Interviewer: The target is L-2-amino-thiazoline-4-carboxylic acid hydrolase from Methanobacterium: MERDPQTIVLTGLVESIWDTLGEGWRAIWRQVGEDFYESMQEGGRDLSTPEACLNSVKEYFIKYGTLSDLTYELEDGEAIVKVEGCAFMPTVNYMDAHKIPEEYSCPYFNSCMVALEHATGNMYSWTRDKDEAGNCHAHIKRI

The starting design is a 77-residue minibinder: HKLTKKEKDERIILLSEEILKLVKKDKKAQDKYFRMKGNGDNNTAPVERRIERLFKKIARLFKRFFEVFFEVPADAQ

The predicted pose of the binder on its target:
Amino acid sequence: MERDPQTIVLTGLVESIWDTLGEGWRAIWRQVGEDFYESMQEGGRDLSTPEACLNSVKEYFIKYGTLSDLTYELEDGEAIVKVEGCAFMPTVNYMDAHKIPEEYSCPYFNSCMVALEHATGNMYSWTRDKDEAGNCHAHIKRI
Amino acid sequence: HKLTKKEKDERIILLSEEILKLVKKDKKAQDKYFRMKGNGDNNTAPVERRIERLFKKIARLFKRFFEVFFEVPADAQ
Repeated sequence: MERDPQTIVLTGLVESIWDTLGEGWRAIWRQVGEDFYESMQEGGRDLSTPEACLNSVKEYFIKYGTLSDLTYELEDGEAIVKVEGCAFMPTVNYMDAHKIPEEYSCPYFNSCMVALEHATGNMYSWTRDKDEAGNCHAHIKRI
Repeated sequence: HKLTKKEKDERIILLSEEILKLVKKDKKAQDKYFRMKGNGDNNTAPVERRIERLFKKIARLFKRFFEVFFEVPADAQ
């Protein structure tokens, strides 16, 4: 099964970071979320409320073609977020098949988490599941 | 400005190399932090600041990697 060279490089990079840093890599991915938040802020997107934040993350990544859809349920400042058509999915599938922990690597969920933190002043974390179709969804919970 | 496939491949390789260099430095800094913590040494603030600076550099390069890899037109460098 042929994979495109850029996907092979991305997968190898993510695997190498996990092999090198182990659990310490989580802070890097949180910071990636901060950098995406900064890009959305510099671009003038609405980040004023939890709902606005999740809508902005959706629009941002769909605009750049990395995602087909992002949907969410927001209750009491906590969120269930589902993504579809993730361009990152071949890397996720490789990592799952090789039992490489992929938790916290998702740019979409980290961006959502960081944006919610800025909007509410609370700290958050998230956990990931897959649905029957293999699409990722996260529970983003207040700590 | 639209990147050619060759230009994308070259940028991906260079970003990957830079990221891995910093990851190795970050590993060394984290190892130092955990050794200090295991020895009960509470003077960890300097190494914590170094770890934070490395995280920020790595994340910024990884964001650029995503932008190039996923065809996000944000090479506003």

Designer: All structures and binding effects here are predicted by computation, not measured at the bench.

Interviewer: Binder Val23, in helix 1, rests against the target's Ile17, Thr20 and Leu21. Binder Lys63, in helix 2, lies along target Asp35 and Phe36 and hydrogen-bonds to Ser39. Does V23F+K63I weaken or strengthen the grip?

Designer: Weakens it, by prediction, so the starting sequence remains the working design. The mutant has no reliable placement on the target. Phenylalanine may be too bulky, and isoleucine gives up a hydrogen-bonding, positive side chain beside an aspartate, but neither change can be blamed separately.

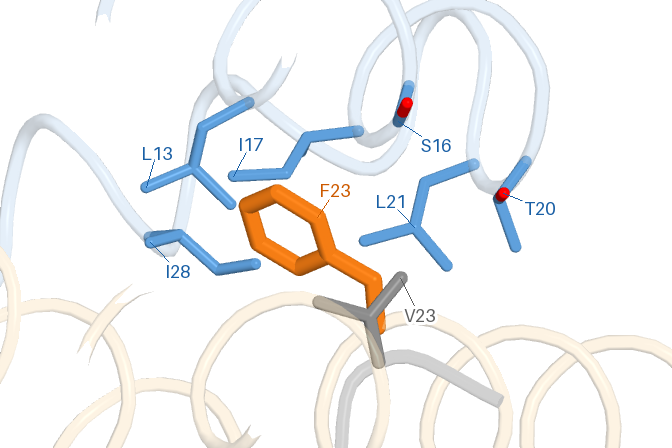
V23F, laid onto the earlier design's pose, with the old side chain gray, the new one orange, and target residues including Ile17, Thr20 and Leu21 blue. These views use one predicted model apiece and draw its polar contacts as dashes; the text counts only contacts that most of the models share.

Interviewer: Binder Ala59, in helix 2, touches target Gln31 and Val32. In which direction does A59Q shift affinity?

Designer: Downward; predicted affinity drops, and alanine stays. How this mutant would sit is uncertain. Alanine lets helices approach closely, so a longer side chain may hold them apart.

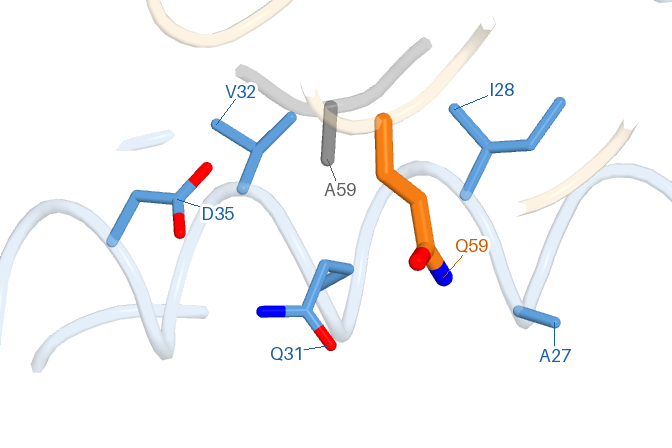
A59Q beside target Ile28, Gln31, Val32 and Asp35.

Interviewer: Binder Phe65, also in helix 2, covers target Val9, Leu10 and Leu13. F65H: good idea or bad idea for binding?

Designer: Bad idea; computed binding drops, and the change is left behind. No dependable bound structure emerges. Histidine keeps a ring, but a smaller, more polar one, which probably suits these three hydrocarbon side chains poorly.

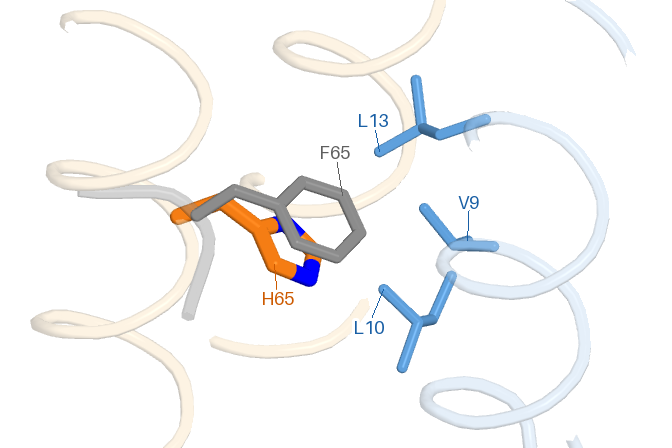
F65H with target Val9, Leu10 and Leu13.

Interviewer: Binder Asp9, in helix 1, hydrogen-bonds to target Gln6, while binder Phe70, at the end of helix 2, meets target Thr66, Ala87 and Phe88. Gain, loss or no change from D9V+F70M?

Designer: A predicted gain, and this becomes the working design. Binder Val9 touches target Pro5, and Met70 lies against target Tyr64, Thr66 and Phe88. Binder Lys8 also picks up target Gln6, and binder Leu20 reaches target Ser16. Valine's nonpolar contact or methionine's flexibility could be helping, but the credit belongs to the pair.

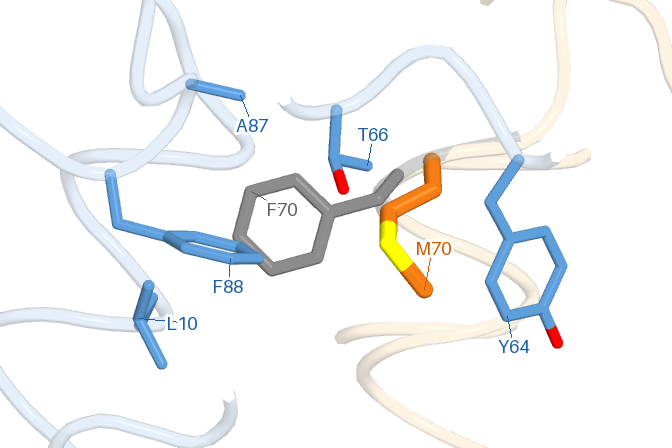
F70M among target Tyr64, Thr66, Ala87 and Phe88.

Interviewer: The binder's own Ser16, in helix 1, sits against target Leu13. Rate S16L as positive, negative or null for affinity.

Designer: Strongly negative, by prediction, so serine stays. The mutant cannot be placed with confidence. Although the neighbour is hydrophobic, there is probably too little room for leucine.

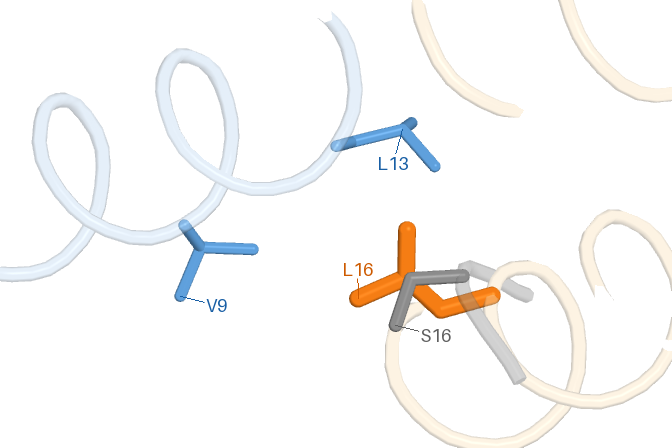
S16L next to target Val9 and Leu13.

Interviewer: Back to binder Phe65, over target Val9, Leu10 and Leu13. How should F65M rank against the working design?

Designer: Below it in predicted binding, so phenylalanine stays. Methionine holds only target Leu13. Binder Phe66 gains target Leu10, but binder Leu20 and Phe69 lose target Ser16 and Thr7, respectively. Together with the histidine result, this suggests the patch needs a side chain both broad and nonpolar.

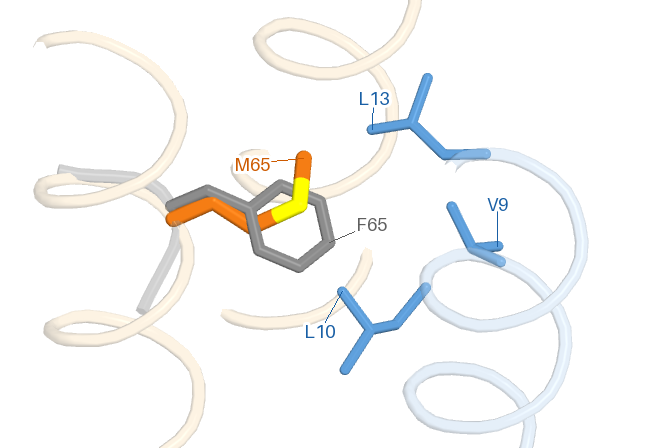
F65M with target Val9, Leu10 and Leu13.

Interviewer: Binder Ile12, in helix 1, contacts target Gln6 and Val9. Does I12Y weaken or strengthen the grip?

Designer: It greatly weakens the predicted grip and is dropped. There is no trustworthy arrangement to read contacts from, but tyrosine's long, rigid ring may not fit where the compact isoleucine does.

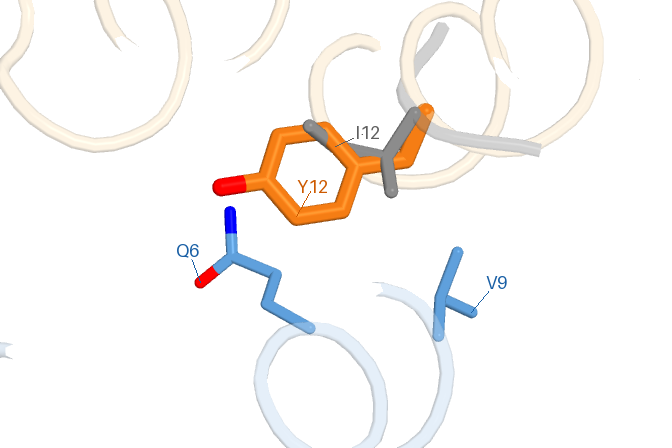
I12Y beside target Gln6 and Val9.

Interviewer: Binder Ile19, further along helix 1, leans on target Leu13. Which way does I19V shift affinity?

Designer: Downward; affinity is expected to drop, and isoleucine stays. Valine touches target Leu13 and Ile17, yet binder Lys8, Val9 and Met70 lose target Gln6, Pro5 and Phe88, respectively. The shorter side chain may let the binder settle differently, at the expense of distant contacts.

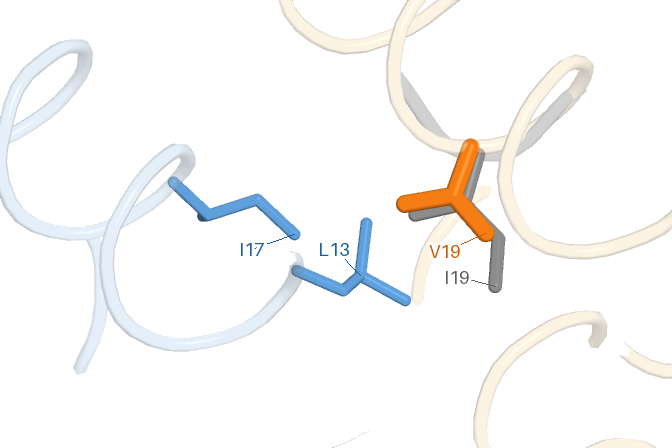
I19V with target Leu13 and Ile17.

Interviewer: Binder Phe55, in helix 2, lies on target Ala27 and Ile28. Is F55I a good idea or a bad one?

Designer: A very good one; predicted affinity rises sharply, and the change joins the working design. Isoleucine keeps both contacts and adds target Gln31, while binder Phe66 loses target Trp29. A compact, branched side chain probably fits this stretch of target helix better than a large ring, though the contacts hardly explain the size of the gain.

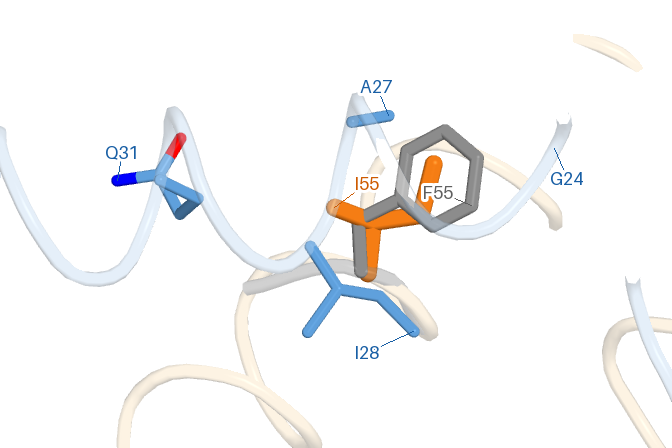
F55I near target Gly24, Ala27, Ile28 and Gln31.

Interviewer: Binder Phe62, in helix 2, reaches target Leu13, Ile17 and Trp29. Gain, loss or no change from F62A?

Designer: A computed gain, and it is carried forward. Alanine only grazes target Trp29 and Val32. Binder Phe66 regains target Trp29 and gives up Phe36, which binder Glu67 now touches. Binder Ser16 loses target Leu13, and the backbone of binder Arg60 loses its hydrogen bond to target Asp35. These contacts don't readily explain an improvement. Perhaps the ring crowds the interface, and removing it lets its neighbours settle.

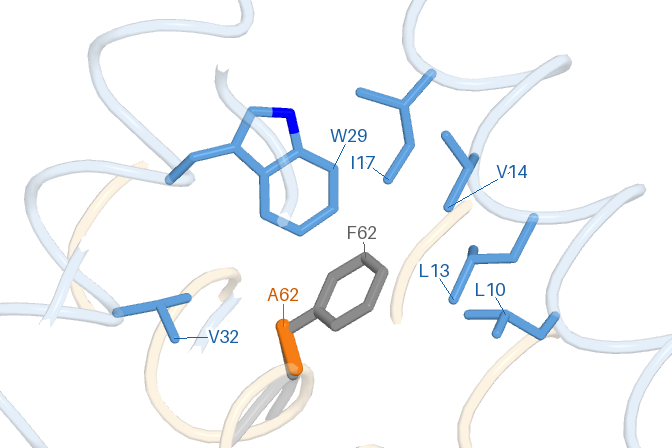
F62A among target Leu13, Ile17, Trp29 and Val32.

Interviewer: Binder Phe66 now nestles among target Trp29, Val32, Phe88 and Pro107. Is F66Y positive, negative or null for affinity?

Designer: Null, by prediction, so the working design stands. Tyrosine trades target Val32 for Leu10 and hydrogen-bonds to the backbone of target Ser105. That bond may only repay the cost of taking a hydroxyl out of water.

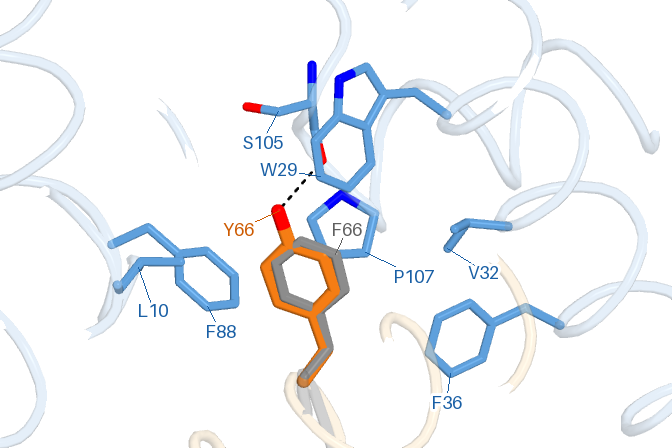
F66Y with target Leu10, Trp29, Phe88, Ser105 and Pro107.

Interviewer: Binder Met70 now touches target Phe61, Tyr64, Phe88 and Tyr108, and its backbone hydrogen-bonds to Thr66. Where does M70L rank against the working design?

Designer: Level with it in modelled binding, and methionine stays. Leucine contacts target Thr66, Phe88 and Tyr108. In the binder's tail, Val72 and Pro73 gain target Tyr64 and Ala76 gains target Tyr60, while binder Lys8 loses target Gln6. The tail may make up for what leucine no longer reaches.

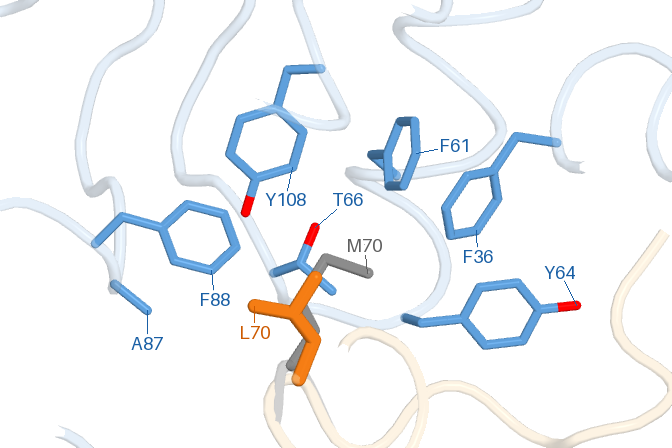
M70L among target Phe61, Tyr64, Thr66, Phe88 and Tyr108.

Interviewer: Binder Ile12 still meets target Gln6 and Val9. Does I12L weaken or strengthen the grip?

Designer: Neither; the predicted grip is essentially unchanged, and isoleucine stays. Leucine touches only target Gln6, a contact that binder Val9 gains and binder Lys8 loses. Set beside tyrosine, this suggests that a medium aliphatic side chain matters more than its exact branching.

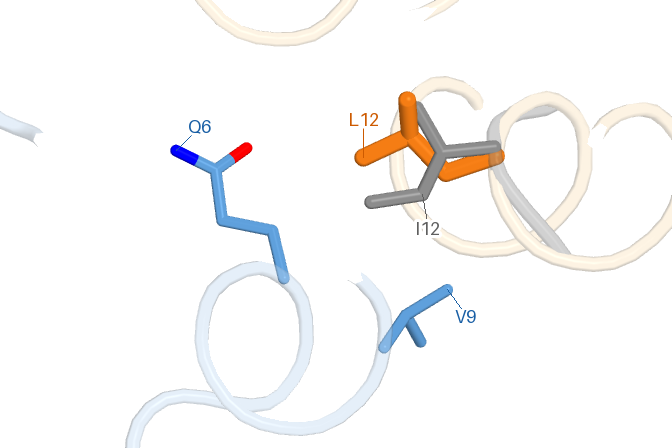
I12L beside target Gln6 and Val9.

Interviewer: Binder Asp26, in helix 1, just brushes target Leu21, and binder Met70 sits among target Phe61, Tyr64, Phe88 and Tyr108. Which way does D26M+M70W move affinity?

Designer: Neither way; computed affinity holds, and the pair is not kept. Met26 meets target Leu21 and Ile28. Trp70 keeps those aromatic neighbours, spreads over target Phe36, Gly65, Thr66 and Pro107, and hydrogen-bonds to Tyr108 and the Gly65 backbone. Other contacts shift around target Gln6 and Phe36. Accommodating the large ring may cost what its contacts earn, or the two changes may offset each other.

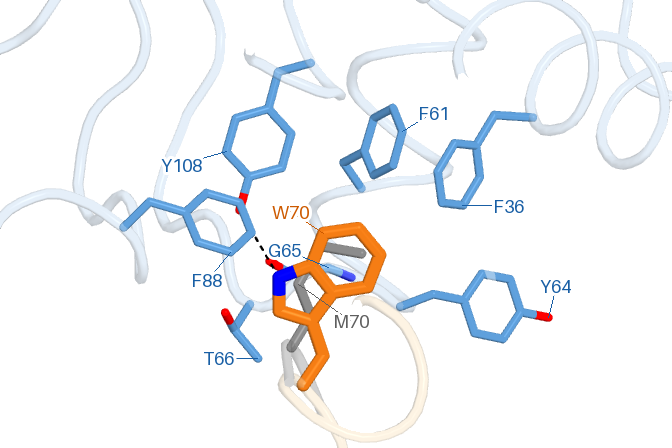
M70W with target Phe36, Phe61, Tyr64, Gly65, Phe88 and Tyr108.

Interviewer: Binder Glu71, in the loop after helix 2, lies against target Tyr64. E71W: good idea or bad?

Designer: Bad idea; predicted binding drops, so glutamate stays. Tryptophan finds no lasting contact with the target. Binder Met70 gains packing against target Thr66, and target Gln6 exchanges its contact with binder Lys8 for a hydrogen bond to the backbone of binder Phe69. This edge of the interface probably offers no pocket for the ring.

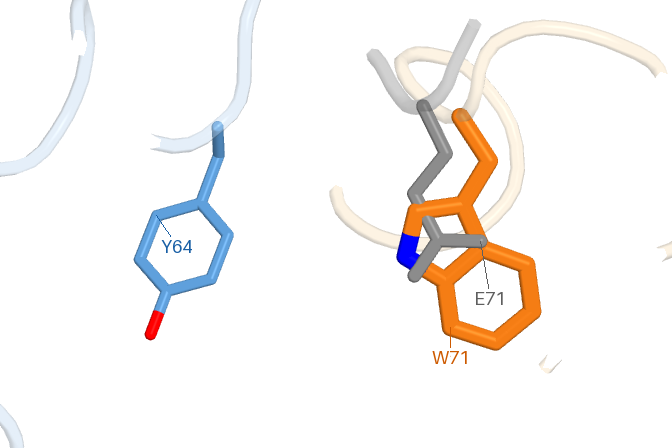
E71W near target Tyr64.

Interviewer: Binder Ala59 still faces target Gln31 and Val32. Gain, loss or no change from A59Y?

Designer: A large predicted loss, with no convincing bound arrangement, so alanine stays. As with glutamine, the likely trouble is too much side chain where the helices come close.

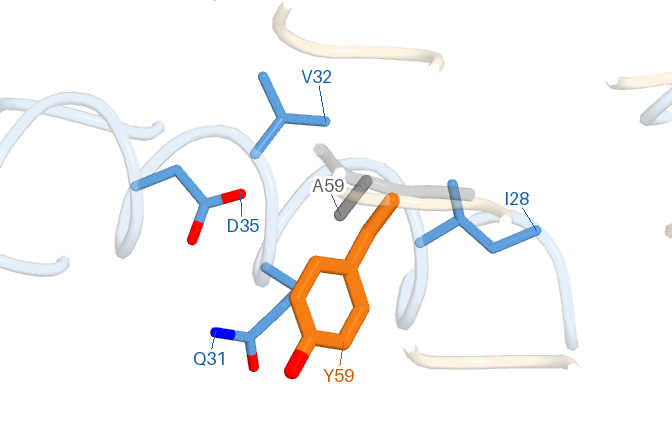
A59Y beside target Ile28, Gln31, Val32 and Asp35.

Interviewer: Which design comes out best overall?

Designer: The one carrying D9V+F55I+F62A+F70M, which has a confidently modelled interface and is predicted to bind far better than the start: HKLTKKEKVERIILLSEEILKLVKKDKKAQDKYFRMKGNGDNNTAPVERRIERLIKKIARLAKRFFEVFMEVPADAQ

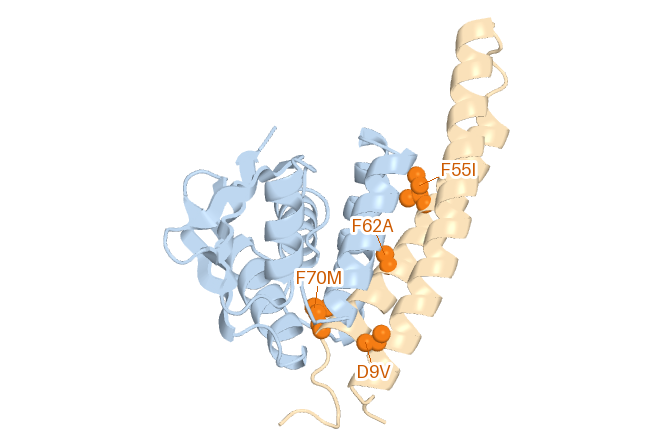
The whole final complex, with the target pale blue, the binder pale orange and the side chains that differ from the start as orange spheres.

Interviewer: What does this target want from a binder?

Designer: The predictions favor a largely hydrophobic face on two helices, with side chains sized to fit. On helix 1, binder Ile12, Ile19, Leu20 and Val23 follow the target helix from Gln6 to Leu21. Binder position 12 takes isoleucine or leucine, and 19 prefers isoleucine to valine.

On helix 2, they favor isoleucine at 55, alanine at 59 and 62, and phenylalanine at 65. Binder Phe66 and Phe69 supply further rings near target Phe88, with tyrosine tolerated at 66, and binder Lys63 hydrogen-bonds to target Ser39. Binder position 70 faces an aromatic cluster where methionine and leucine do about equally well.

They disfavor added bulk at binder positions 12, 16 and 59, histidine or methionine at 65, and tryptophan at 71. Extra contacts and hydrogen bonds do not reliably raise predicted affinity here; both single changes that raise it replace a phenylalanine with something smaller.